# Nanobody variants against a putative pre-16S rRNA nuclease

A tyrosine on a loop was the only aromatic residue in the site studied here, on a putative pre-16S rRNA nuclease from Acidobacteriota. The rest of the site was largely helical, mixing aliphatic side chains with charged and polar ones. The binder was a 118-residue nanobody.

Target sequence, possibly a single domain of the protein: MMGLDVGSKTIGVAVSDLLGYTAQGLQTIRRQNKRKDFESLAALIRDYSVREIIVGYPLQMSGAEGTQASKMQDFAEELRRKFKLPVHLWDERLSSAEANRVLRDSEMSIKRRGEVVDRLAAVLILQSFMRHRESQQR

Starting nanobody: EVQLQESGGGLVQAGGSLRLSCAASGSTSSILYTGWYRQAPGKQREVVAVIEYDGYTMYVDSVKGRFTISRDNAKNTVYLQMNSLKPEDTAVYYCNVLTVYDLDEPEWGKGTLVTVSS

All structures were modelled, and every verdict on binding is a prediction drawn from those models rather than a measurement. Residues are numbered sequentially along each chain, not by an antibody scheme. Each variant was made from the best design so far, called the reference, and compared with it. Mutations always refer to the nanobody.

## 1. M58R, D104N and E105I

The read on M58R, D104N and E105I was a probable gain in predicted affinity. In CDR2, Met58 had rested against the target's Tyr21 and Glu134. Arg58 kept both contacts, reached target Met130 and formed a salt bridge with Glu134, although it also came near the like charge of target Arg131. Arginine can pack with its long stem while its tip pairs with an acid, which seemed to suit this patch.

In CDR3, position 104 only grazed the target and position 105 made no stable contact, before or after. The backbone of nanobody Tyr101 gained a hydrogen bond to target Arg112. Arg58 was the most visible explanation, but its share was not isolated. All three mutations entered the reference.

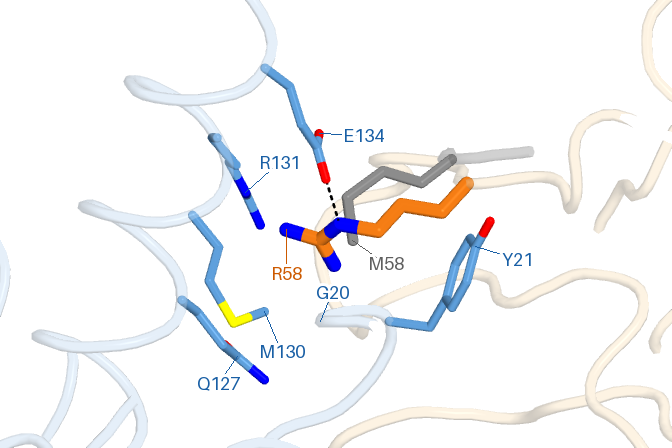
M58R near Tyr21, Met130, Arg131 and Glu134, with the old side chain in gray, the new one in orange and target residues in blue. Only one of the repeated predictions is pictured each time, with dashes for its possible hydrogen bonds; some don't hold up in repeat predictions, and the text doesn't count them.

## 2. L32G

Judged against the reference, L32G greatly diminished predicted binding. Leu32 in CDR1 had packed against Leu120 on a target helix. With glycine there, the nanobody could not be placed reliably, so no new contacts could be read. Glycine removes the side chain and loosens the backbone, and the loss of a hydrophobic anchor was a likely cause. Leu32 stayed.

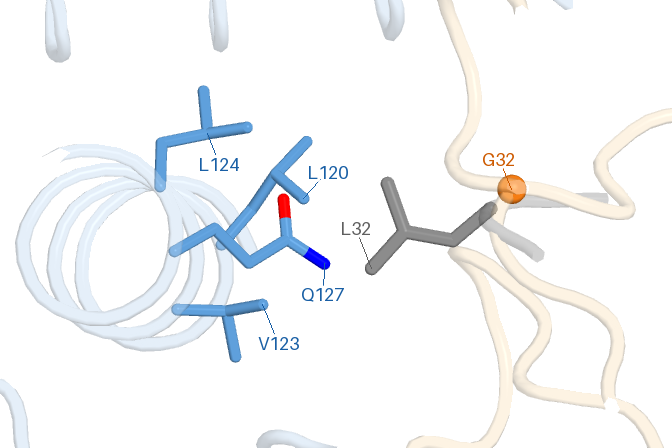
L32G beside the target's Leu120, Val123, Leu124 and Gln127.

## 3. Y33F, Y53I and Y56F

The mutant carrying Y33F, Y53I and Y56F was predicted to bind far more weakly. In CDR1, Tyr33 had lain against target Thr22, whereas Phe33 leaned on target Val123 and Gln127. In CDR2, Tyr53 had hydrogen-bonded to target Glu98 and packed against Glu98, Val102 and Leu124; the shorter Ile53 only brushed Glu98. Phe56 still sat on target Arg131 but lacked the hydrogen bond that Tyr56 had made to Glu134.

Nanobody Arg58 gained a bond to the backbone of target Gly20 and moved clear of Arg131. The lost hydroxyls and the shorter reach at 53 probably outweighed this, though their costs could not be separated. None of the mutations was kept.

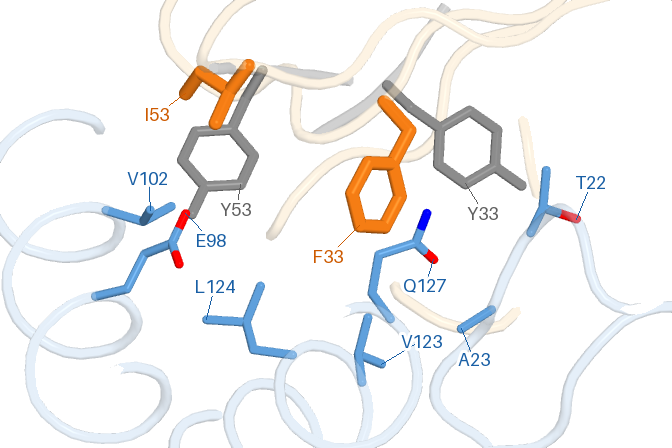
Y33F and Y53I, shown with the target's Thr22, Glu98, Val102, Val123, Leu124 and Gln127.

## 4. Y101R

For Y101R, the prediction was no real difference in affinity. Like the tyrosine before it, Arg101 in CDR3 packed on target Met108 and hydrogen-bonded through its backbone to target Arg112. A backbone bond needs no particular side chain, and the arginine stem apparently substituted for the ring. The reference kept Tyr101.

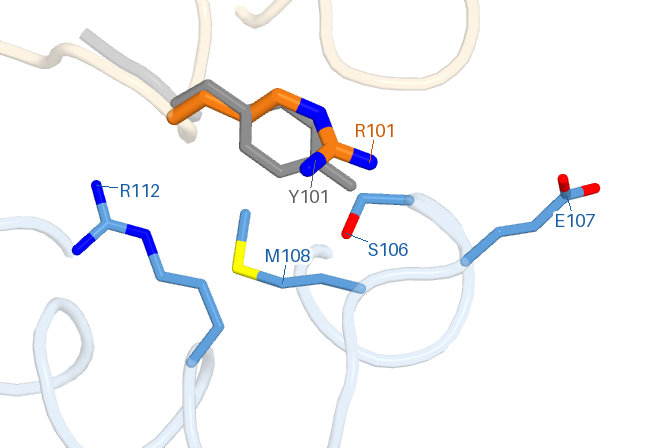
Y101R next to the target's Ser106, Glu107, Met108 and Arg112.

## 5. L32Q

Compared with the reference, L32Q reduced predicted binding. Gln32 still touched target Leu120 and added a hydrogen bond to target Gln127, while the bond between nanobody Tyr101 and target Arg112 disappeared. An amide is costly to strip of water and is a poorer partner for a leucine, which may explain why the new bond did not compensate. The mutation was dropped.

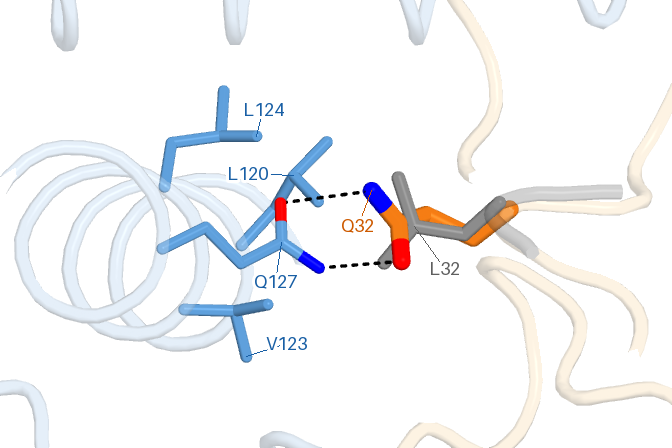
L32Q with the target's Leu120, Val123, Leu124 and Gln127.

## 6. R58G and V100I

With R58G and V100I, predicted binding fell sharply. Arg58 had spanned the target's Tyr21, Met130 and Glu134, and Val100 in CDR3 had nestled against the target's Leu103 and Met108. The variant gave no trustworthy model of the complex. Removing the arginine's packing and salt bridge was the more obvious suspect, but the larger isoleucine might also have crowded its site. Both mutations were discarded.

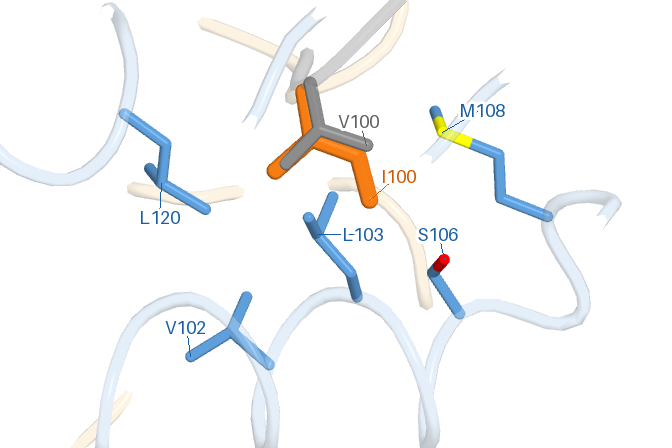
V100I among the target's Val102, Leu103, Met108 and Leu120.

## 7. Y101Q and L103F

Y101Q with L103F read as a probable loss in predicted affinity. Gln101 kept the backbone bond to target Arg112 but no longer packed on Met108. The nanobody's Leu103, also in CDR3, had made a backbone-to-backbone hydrogen bond with Gly25 on a target strand while packing against Gly25, Arg119 and Leu120. Phe103 extended that packing to target Val116 and Val123 but lost the backbone bond.

Elsewhere, nanobody Val100 lost contact with the target's own Leu103, and nanobody Tyr33 gained a bond to the backbone of target Ala23. The bulky ring may have displaced CDR3, although the lost Met108 contact could have mattered too. The reference was unchanged.

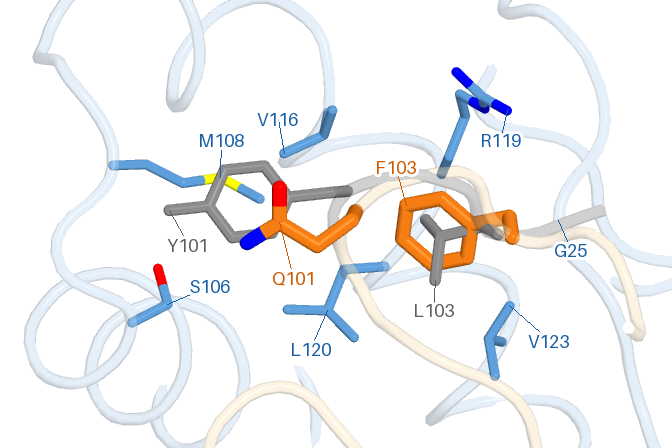
L103F and Y101Q, drawn with the target's Gly25, Met108, Val116, Arg119, Leu120 and Val123.

## 8. S30A, L32Y and Y53V

Set against the reference, S30A, L32Y and Y53V gave much weaker predicted binding. Ser30 in CDR1 had only skimmed target Ser106, but Leu32 had packed on target Leu120, and Tyr53 on target Glu98, Val102 and Leu124. No dependable binding mode emerged for the variant. Tyrosine may have been too large at 32 and valine too short at 53, but neither idea could be checked against contacts. Nothing was carried forward.

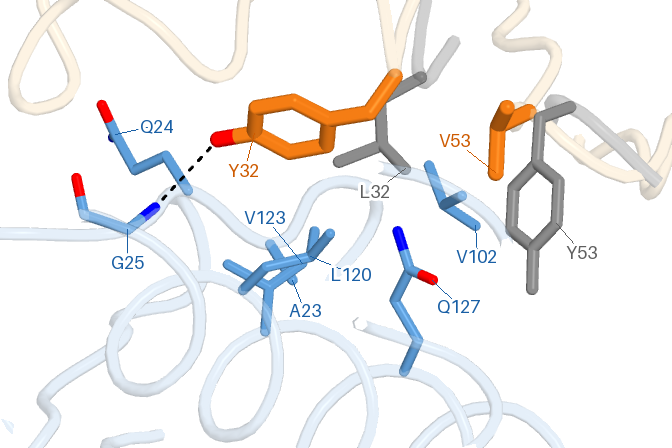
L32Y and Y53V near the target's Val102, Leu120, Val123 and Gln127.

## 9. E52R and L98P

In the E52R and L98P mutant, predicted binding was diminished. Glu52 in CDR2 had packed on target Gln127 and formed a salt bridge with target Arg131. Arg52 found a new partner in target Glu98 but placed a positive charge beside Arg131, and nanobody Asp54 now sat near the like charge of Glu98.

In CDR3, Leu98 had lightly touched target Ala23 and Gln24, while Pro98 made no lasting contact. Nanobody Tyr33 and Arg58 gained bonds to the target's backbone, though Arg58 left Met130. The charge reversal was a plausible cause of the decline, as was proline's constraint on the backbone. Neither mutation was retained.

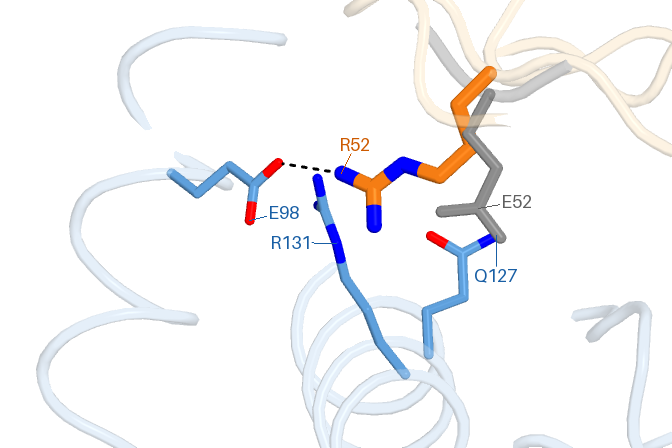
E52R with the target's Glu98, Gln127 and Arg131.

## 10. Y59R and L103G

The call on Y59R and L103G was a large loss in predicted affinity. Position 59 in CDR2 stayed peripheral, with tyrosine grazing target Tyr21 and arginine grazing Tyr21 and Glu134. Gly103 gave up the leucine's packing on target Gly25, Arg119 and Leu120, along with the backbone bond to Gly25, and merely brushed Gln24. Nanobody Tyr101 also lost its bond to target Arg112.

The bond to Gly25 had now vanished in variants with both a larger and a smaller residue at 103, suggesting that leucine's fit held the backbone in place. The variant was set aside.

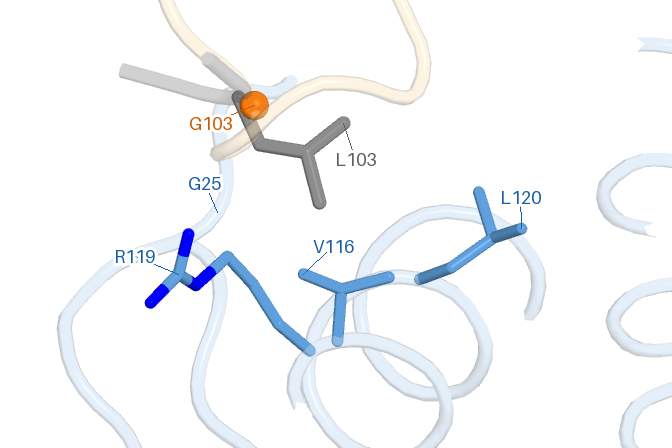
L103G beside the target's Gly25, Val116, Arg119 and Leu120.

## 11. Y33R and Y53R

Relative to the reference, Y33R and Y53R improved predicted binding. Arg33 preserved the tyrosine's packing on target Thr22 and added a hydrogen bond to the backbone of target Ala23. Arg53 kept the contact with target Val102 but gave up Leu124 and the hydrogen bond to Glu98. Nanobody Asn104 gained a hydrogen bond to target Gln24.

Firmer polar contact with the target strand may have outweighed the losses at 53, although neither arginine could be credited alone. The earlier bond to Glu98 was evidently dispensable in this setting. Both mutations joined the reference.

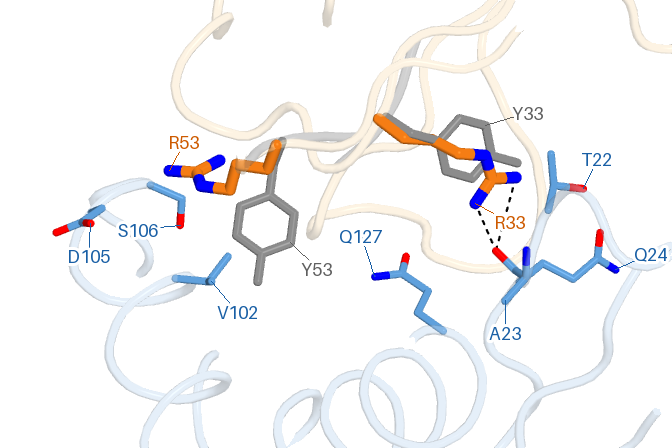
Y53R and Y33R, shown with the target's Thr22, Ala23, Gln24 and Val102.

## 12. D54N

The D54N mutant showed enhanced predicted binding. Asp54 in CDR2 had formed a salt bridge with target Arg131, which the neutral Asn54 hardly touched. Other contacts appeared: nanobody Ser29 bonded to the backbone of target Asp105, Tyr56 packed on target Glu134, and Val100 packed on target Leu120. Nanobody Arg58 was also no longer close to Arg131.

The lost salt bridge could not itself explain the gain. With nanobody Glu52 already paired to Arg131, a second acid may have been redundant, and removing it may have let the loops settle better. This variant became the reference.

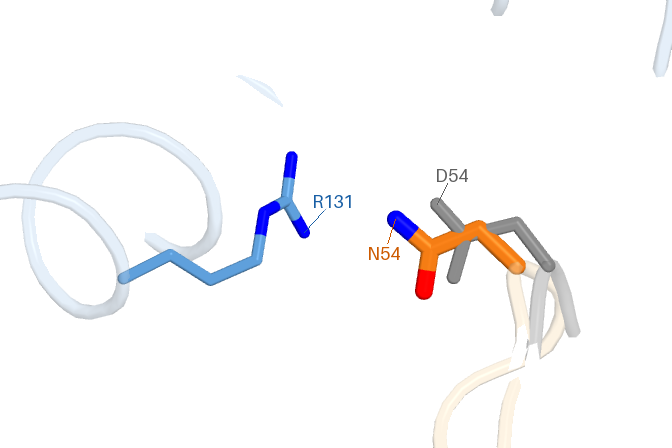
D54N next to the target's Arg131.

## 13. L98I and Y101W

L98I with Y101W came out as a probable loss in predicted affinity. Ile98 lost the leucine's faint contacts with target Ala23 and Gln24. Trp101 packed on target Met108 and Arg112 but lacked the tyrosine's backbone bond to Arg112, and nanobody Asn104 lost its bond to Gln24. Either the large indole or the beta-branched isoleucine could have shifted CDR3. Neither was adopted.

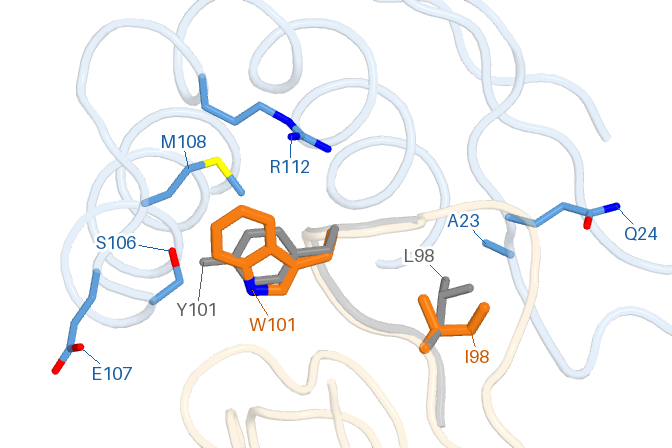
Y101W and L98I with the target's Ala23, Gln24, Met108 and Arg112.

## 14. S30G

Judged against the reference, S30G left predicted binding essentially unchanged. Both serine and glycine made only glancing contact with target Ser106, so this CDR1 side chain apparently contributed little. The nanobody's Leu103 picked up packing on target Val116 without an evident benefit. Ser30 remained.

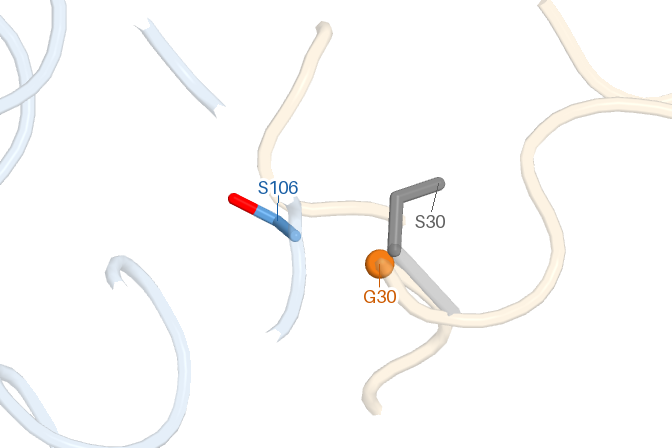
S30G beside the target's Ser106.

## 15. R33Y and R58S

For the R33Y and R58S mutant, predicted binding was weakened. The restored Tyr33 kept the Thr22 contact and the bond to the Ala23 backbone, and it also packed on target Ala23 and Gln127. Ser58 still touched target Tyr21 but lost the arginine's bond to that residue's backbone, its packing on Met130 and Glu134, and the salt bridge.

Nanobody Glu52, Tyr59 and Leu98 gained contacts, while Ser29, Tyr56 and Asn104 each lost some. Because position 33 stayed well engaged, the shortening at 58 was the likelier cause, though it was not tested alone. The reference stood.

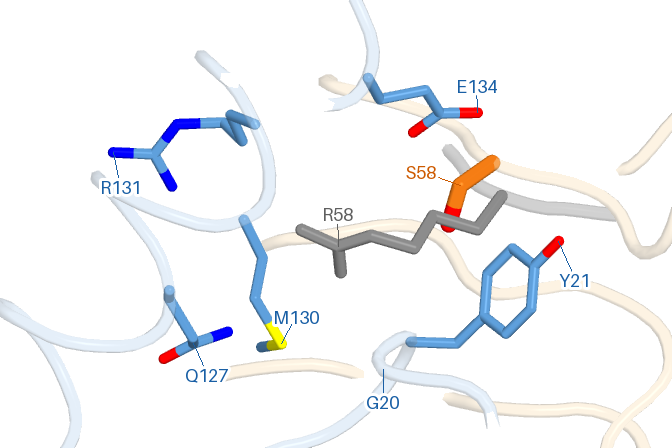
R58S near the target's Tyr21, Met130, Arg131 and Glu134.

## The best design and what the target favored

Variant 12 was the best overall, carrying Y33R, Y53R, D54N, M58R, D104N and E105I. It was predicted to bind far better than the starting nanobody, and its interface was modelled with confidence.

Final nanobody: EVQLQESGGGLVQAGGSLRLSCAASGSTSSILRTGWYRQAPGKQREVVAVIERNGYTRYVDSVKGRFTISRDNAKNTVYLQMNSLKPEDTAVYYCNVLTVYDLNIPEWGKGTLVTVSS

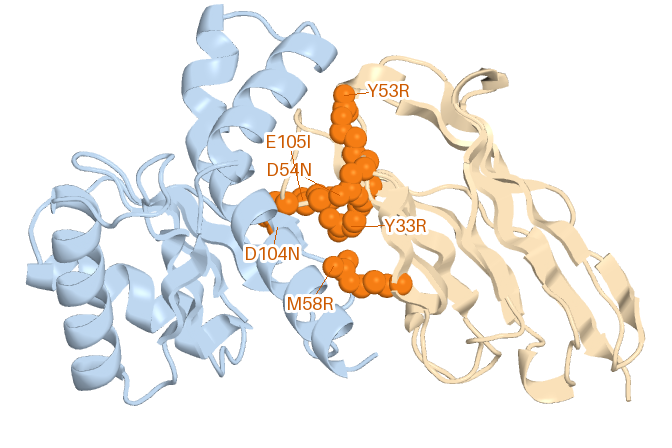
The final complex, with the target in pale blue, the nanobody in pale orange and the side chains that differ from the start as orange spheres.

The predictions favored aliphatic side chains around the target's Leu120, supplied by the nanobody's Leu32, Val100 and Leu103. Leucine at 32 had the most direct support, since replacing it alone with glycine or glutamine lowered predicted binding. Leucine at 103 combined packing with a backbone bond to target Gly25, and the nanobody's Arg33 and Asn104 added hydrogen bonds along the same strand.

Around target Tyr21 and Glu134, the models favored a long, positively charged residue at 58, with Tyr56 bonding to Glu134 and framework Val47 and Val60 packing on Tyr21. Near target Arg131, they favored an acid at 52 and neutral asparagine at 54. Long side chains at 53 reached target Val102, tyrosine or arginine at 101 served against target Met108, and position 30 tolerated glycine.

The changes to avoid, mostly judged from combined mutations, were shrinking 32, 58 or 103, placing bulky rings at 32 or 103 or tryptophan at 101, putting short branched residues at 53, and reversing the charge at 52. Extra packing or a new hydrogen bond often failed to improve predicted binding when it came with the loss of a hydrophobic match or a backbone bond.